Mutations in a minibinder against an IrrE N-terminal-like domain-containing protein

The target was an IrrE N-terminal-like domain-containing protein from unclassified Acidobacteriota.

Target sequence: MFFLTRKFKKLRLNRHVFSEDDALRICKELDIEIKEAEIEQDGFYLKIHGKATIYISKNLRGLRWLYVILHELAHHLLHASNYQNAAFFCHRLQDSKQHHEAEAFALLAMLPEPFLRRLLTSDLLNELENYPKELVEKRLRLLDIYGV

Starting binder sequence: MDEADEEIKLLREIAKEYEDELEEFDEKGVSNLSEDELEELLKIVKQILFKFFKKFDPDFEEEELDSSFNQEFESREDKISFLRGFLGNFLKR

The two are predicted to dock like this:
């Protein structure tokens, strides 16, 4: 439901395929710092005295890096906007509403419906193998359950 | 040492003040805790975060902590998820 709001339509969520450059540009426009850190989880979000920072594991690269950045960006947009100080430490295996919303945001950004349908109905199925299997499975559930 | 290392180091240093209690809960496993134990662990983690934010925002107050996190957890699973994330990042790194 969050993706139906004016803010997310303006971002072209579920329409535009977000790249690493797109994620970096949006974070810069929103004054969100991205810091690599030695942490056990993939990443987390802190907002301190109005300043937002995404911390990301220095072991992440490529599409896993992009997924985590977009996941934490979603916390900024959906869950932190009314607060000067906020923290989100979502665990990969959790079943919370905030986690699912952040995950849905990232999946819709990386695999928007038009792009996903093109990959599924063409000889481009091999390109889906570049994505972590669990992310593809979760993206397909969004299509099945919510039609997006 | 960059800013990310300093912030994470500070959180771990503050968490270390509660190390004995955190280890006891971690050894049981967060998913195995009673509701009372989950609330006790949550209070400890909130105190750690309060001390952390106070270092950067001297006007930060305890009342802001609950509202700042939008931490009205809707379910037991939400509490478990938050606490696992915190412990995984900041306990015994």
């Amino acid at each position: 439901m969050f993706f139906l709001t004016r803010k997310f339509k303006k971002l072209r969520l579920n329409r535009h395929v977000f790249s690493e450059d797109d994620a970096l540009r949006i974070c810069k426009e929103l004054d969100i710092e991205i810091k690599e850190a030695e942490i056990e989880q993939d990443g987390f979000y802190l907002k301190i005295h109005g300043k937002a920072t995404i911390y990301i594991s220095k072991n992440l690269r490529g599409l896993r890096w992009l997924y985590v950045i977009l996941h934490e960006l979603a916390h900024h947009l959906l869950h932190a906007s009314n607060y000067q100080n906020a923290a989100f430490f979502c665990h990969r295996l959790q079943d919370s509403k905030q986690h699912h919303e952040a995950e849905a945001f990232a999946l819709l950004a990386m695999l928007p419906e038009p792009f996903l349908r093109r990959l599924l109905t063409s000889d481009l199925l091999n390109e889906l193998e570049n994505y972590p299997k669990e992310l593809v499975e979760k993206r397909l559930r969004l299509l099945d359950i919510y039609g997006v | 040492m960059d800013e990310a290392d300093e912030e994470i180091k500070l959180l771990r240093e503050i968490a270390k003040e509660y190390e004995d209690e955190l280890e006891e809960f971690d050894e049981k496993g967060v998913s195995n805790l009673s509701e009372d134990e989950l609330e006790e662990l949550l209070k400890i983690v909130k105190q750690i975060l309060f001390k952390f934010f106070k270092k950067f925002d001297p006007d930060f107050e305890e009342e802001e902590l609950d509202s700042s996190f939008n931490q009205e957890f809707e379910s037991r699973e939400d509490k478990i998820s938050f606490l696992r994330g915190f412990l995984g990042n900041f306990l015994k790194r």

Every structure and outcome described here reflects a computed prediction of the interface, and none was measured in a laboratory.

The first design changed L to M at position 11, in the binder's first helix, where the leucine only grazed target L46. The result was a large predicted gain, and this became the working design. M11 had no stable contact with the target, but elsewhere binder D2 formed a salt bridge with target K58, binder D5 hydrogen-bonded to the backbone of target E38, and binder E3 was no longer close to the like charge of target E33. The methionine may have acted indirectly, by changing how the helix settled.

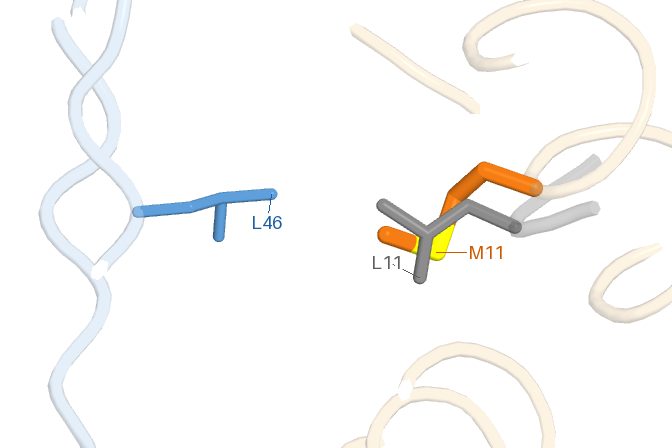
The mutation of L to M at position 11 near target L46, with the old side chain in gray, the new one in orange and the target in blue. These views use one predicted model apiece and draw its polar contacts as dashes; the discussion ignores those that don't recur across predictions.

The second design changed F to A at position 86, in the fourth helix, where the ring lay against target F89. Predicted binding was essentially unchanged, and the mutation was not kept. The alanine still touched target F89, while binder N89 gained contacts with target F44 and F89, which may have compensated for the missing ring.

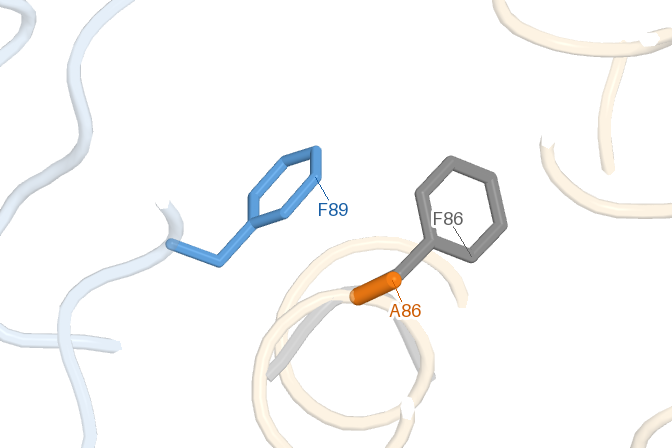
F to A at position 86, beside target F89.

Next came D to E at position 5, in the first helix. The aspartate formed a salt bridge with target K58 and, despite their shared charge, rested against target E38 and hydrogen-bonded to its backbone. This mutation was expected to hurt and was dropped. The glutamate kept only the salt bridge, binder E3 again approached target E33, and distant hydrogen bonds to target S96 and K97 disappeared. A wider shift in fit may have mattered more than the local loss.

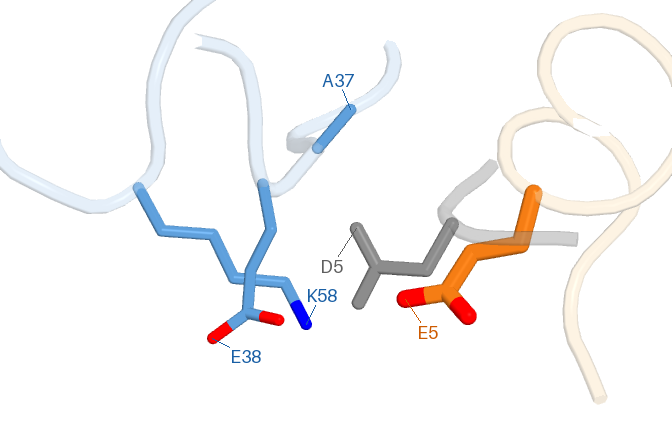
D to E at position 5, with target A37, E38 and K58.

At the binder's N-terminus, D to S at position 2 replaced a residue that formed a salt bridge with target K58. The prediction hardly moved, so the aspartate stayed. The serine merely brushed target E36 and K58, suggesting that this charge pair contributed little.

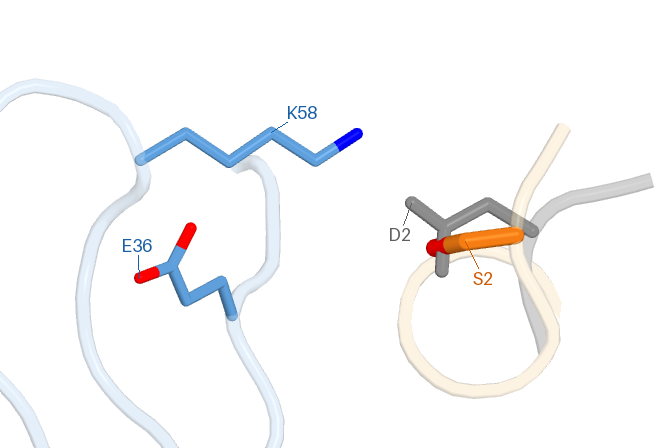
D to S at position 2, near target E36 and K58.

Another design changed E to Q at position 77, a fourth-helix residue in marginal contact with target D95 and S96. It was expected neither to help nor to hurt and was set aside. The glutamine remained just as peripheral, and binder S81 lost its hydrogen bonds to target Q94 and S96 at no evident cost.

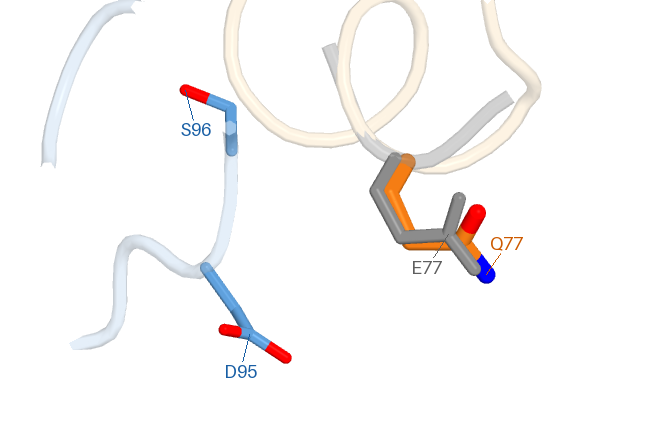
E to Q at position 77, near target D95 and S96.

In the loop between the third and fourth helices, E to Q at position 72 altered a residue with no lasting target contact. This was predicted to boost binding and was added to the working design. Q72 hydrogen-bonded to the backbone of target A87, lay against target F88 and used its own backbone to bond with target Q98. Binder S68 and Q71 also gained hydrogen bonds, to target N85 and Y83 respectively. An amide can donate a hydrogen bond to a backbone carbonyl, which a carboxylate cannot, and this probably helped seat the loop.

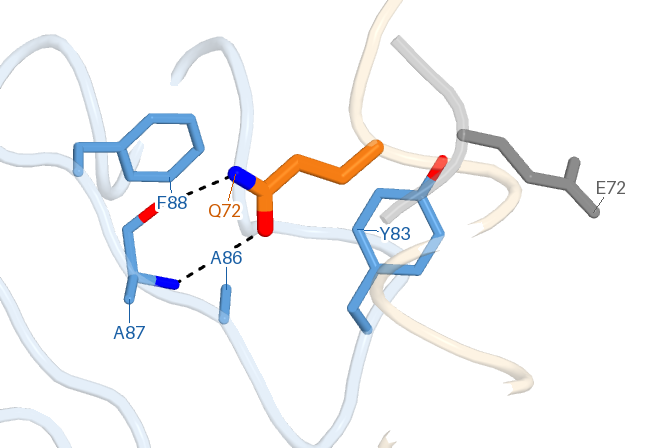
E to Q at position 72, with the old binder overlaid on the new pose beside target Y83, A86, A87 and F88.

The following design changed I to V at position 8, in the first helix, where the isoleucine nestled against target I39, F44 and Y55. There was no clear predicted gain or loss, and the isoleucine was retained. Of those partners the shorter valine reached only I39, so full coverage of this hydrophobic patch appeared unnecessary.

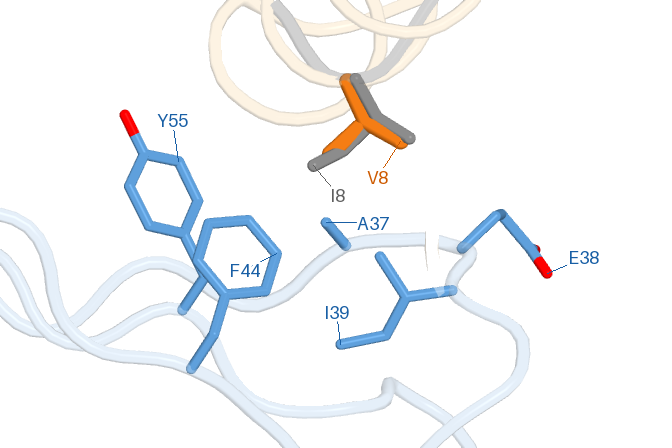
I to V at position 8, with target A37, E38, I39, F44 and Y55.

In the third helix, Q to L at position 71 replaced a residue that leaned on target Y83 and hydrogen-bonded to it through the binder backbone. A predicted loss followed, and the design was discarded. The leucine made no consistent target contact, and binder Q72 lost its bond to target A87. Because leucine has the same backbone groups as glutamine, the side-chain swap probably repositioned this stretch of the binder.

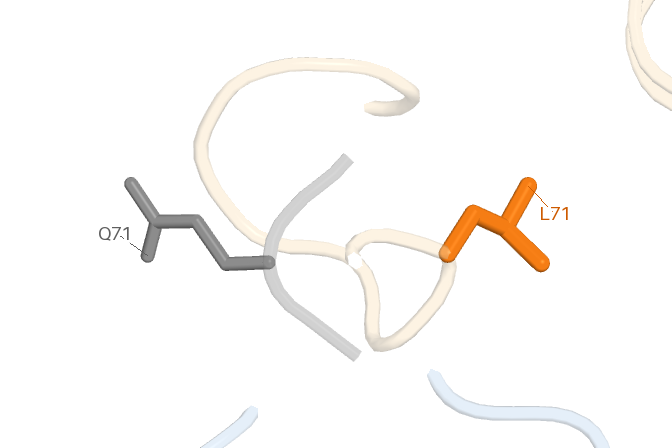
Q to L at position 71, with the old binder overlaid on the new pose and no target residue near enough to draw.

The same helix then received E to K at position 64, where the glutamate touched and hydrogen-bonded to target H49. The charge reversal was predicted to diminish binding and was not adopted. The lysine lost H49 and only skimmed target N85. A carboxylate can accept a hydrogen bond from histidine, whereas a charged lysine cannot, which likely explained the difference.

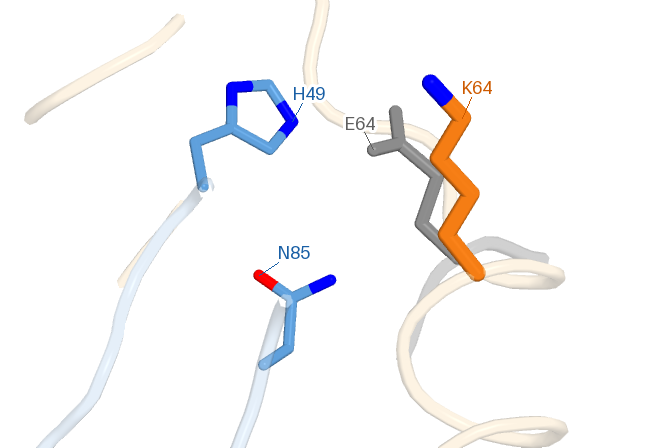
E to K at position 64, near target H49 and N85.

The next mutation was Q to R at position 72, whose glutamine engaged target A87, F88 and Q98. It was expected to hurt, and the glutamine remained. The arginine preserved the A87 bond and the F88 contact, but the backbone bond to target Q98 disappeared, as did the one from binder Q71 to target Y83. A hydrogen-bond donor alone thus seemed insufficient, and the longer, charged side chain may have displaced the loop.

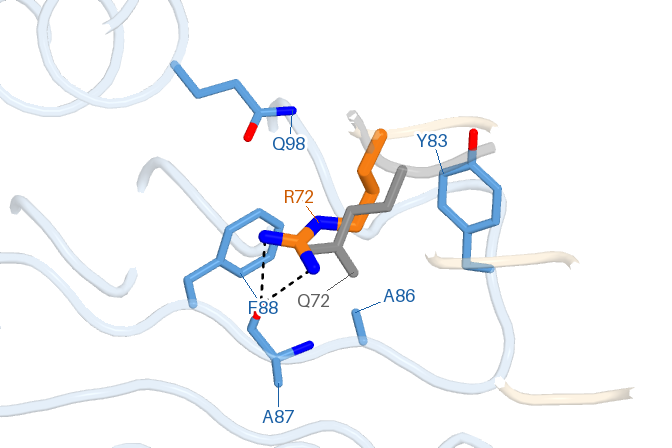
Q to R at position 72, with target Y83, A86, A87, F88 and Q98.

In the fourth helix, S to N at position 81 changed a residue that touched and hydrogen-bonded to target Q94. The mutation was expected to help and joined the working design. N81 fitted against target C90, Q94 and S96, and hydrogen-bonded to target S96 and the backbone of target H91. Binder I80 and R84 gained contacts with target Q94 as well. The larger amide probably spanned this polar target loop better than the short hydroxyl.

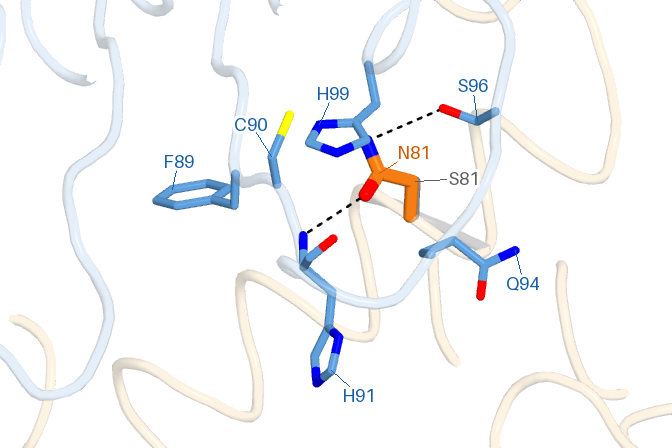
S to N at position 81, among target F89, C90, H91, Q94, S96 and H99.

A further design changed N to A at position 81, replacing the asparagine that contacted target C90, H91, Q94 and S96. This produced a predicted loss and was rejected. The alanine touched only target Q94, and binder D78 lost its hydrogen bond to target S96. Together with the serine result, this suggested that the site needed both reach and hydrogen-bonding capacity.

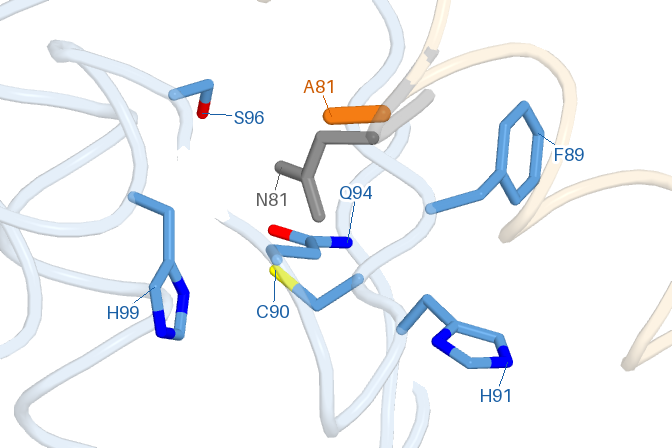
N to A at position 81, among target F89, C90, H91, Q94, S96 and H99.

One residue along, F to W at position 82 enlarged a ring that sat against target A87 and F89. Binding was predicted to diminish, so the phenylalanine was kept. The tryptophan still met target F89 and added a hydrogen bond to the backbone of target A87, but binder L49 lost target F89, and binder E77 and D78 lost target S96. The bulkier ring may have pushed its neighbors out of position.

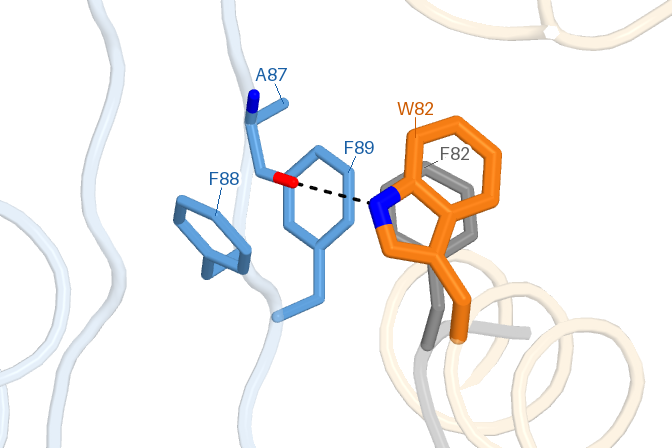
F to W at position 82, beside target A87, F88 and F89.

Also in the fourth helix, D to E at position 78 lengthened a side chain that hydrogen-bonded to target S96 and to the backbone of target K97 and Q98. The outcome was a predicted loss, leaving the working design as it was. The glutamate touched target Q98 but made none of those bonds, and binder E74 lost its salt bridge with target K97. Aspartate seemed to cap the start of this target helix, and an extra methylene probably spoiled that geometry.

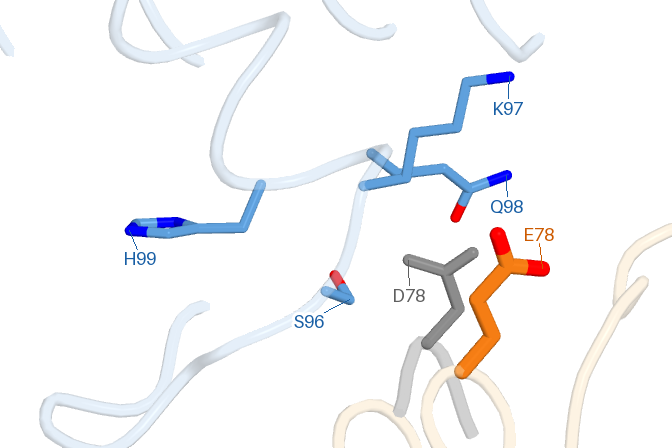
D to E at position 78, with target S96, K97, Q98 and H99.

The mutation of D to S at position 2 was then repeated in the updated working design, where the aspartate still paired with target K58. Once more the prediction was about level, and the mutation was not carried forward. The serine again made only glancing contact with target E36 and K58, supporting the view that the salt bridge was dispensable.

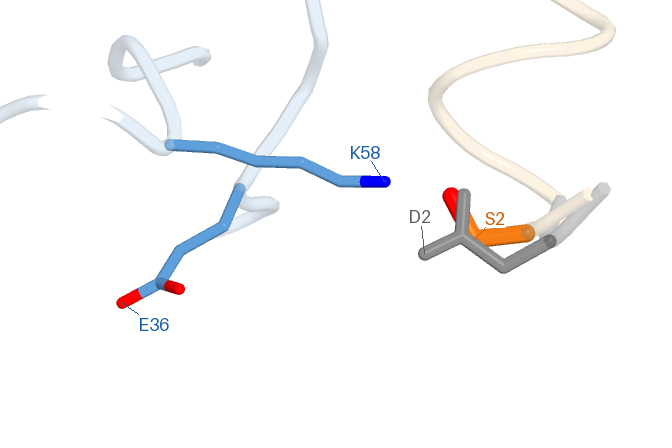
D to S at position 2 in the updated binder, near target E36 and K58.

Nearby, D to K at position 5 reversed the charge of the residue that engaged target E38 and K58. No appreciable change in binding was predicted, and the aspartate stayed. The lysine had no persistent target contact, and the salt bridges of binder D2 and E3 vanished, while binder M1 reached target I34, E36 and W65. Those additions may have offset the losses, but the contacts at position 5 did not explain why lysine was tolerated when glutamate, in an earlier background, was not.

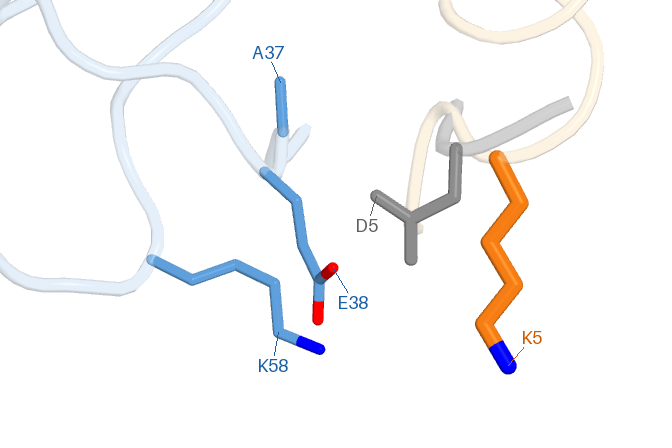
D to K at position 5, with target A37, E38 and K58.

At the C-terminus, R to N at position 93 replaced a residue in faint contact with target E40. Its predicted effect was neutral, and it was not retained. The asparagine settled against target E40, but this contact at the end of the chain apparently added little.

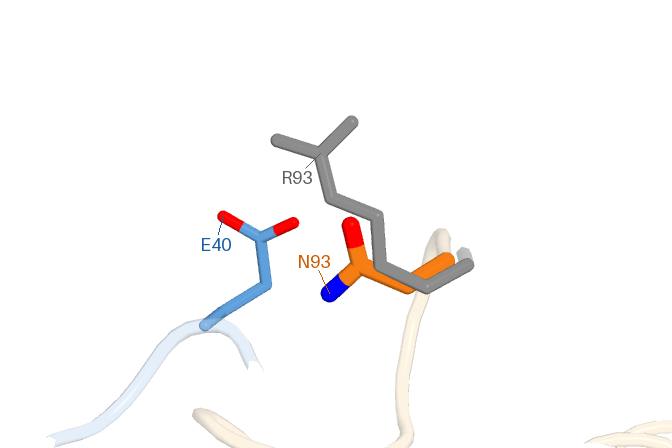
R to N at position 93, beside target E40.

The best design overall carried L to M at position 11, E to Q at position 72 and S to N at position 81. It showed a large predicted gain over the starting binder, and its interface was modelled with confidence.

Final binder sequence: MDEADEEIKLMREIAKEYEDELEEFDEKGVSNLSEDELEELLKIVKQILFKFFKKFDPDFEEEELDSSFNQQFESREDKINFLRGFLGNFLKR

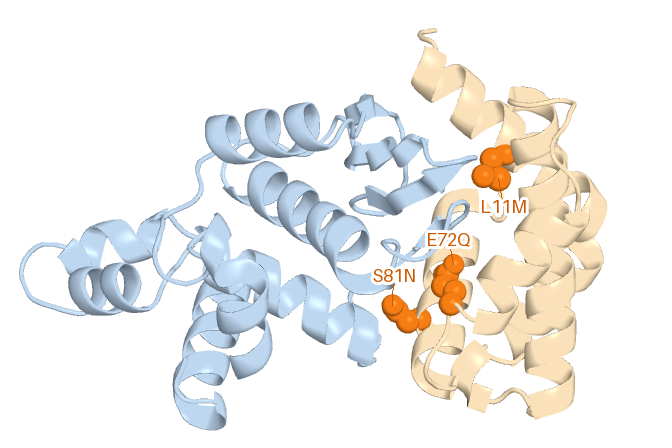
The final complex, with the target in pale blue, the binder in pale orange and the side chains that differ from the start as orange spheres.

For this target, the predictions favored closely sized polar side chains along the stretch from target Y83 to Q98. On the binder, these were glutamine at 71 by target Y83, glutamine at 72 by target A87 and F88, aspartate at 78 by target S96 to Q98, and asparagine at 81 by target C90 to S96. They also favored glutamate at 64 for target H49, phenylalanine at 82 for target F89, and methionine at 11, whose role appeared indirect. Binder L49, F52, F53, F56 and F90 covered the hydrophobic surface of target F44, L46, I48 and F89, although none was varied. Positions 2, 8, 77, 86 and 93 tolerated the substitutions tried. The predictions argued against glutamate at 5 or 78, lysine at 64, leucine at 71, either charged residue tried at 72, small side chains at 81 and tryptophan at 82.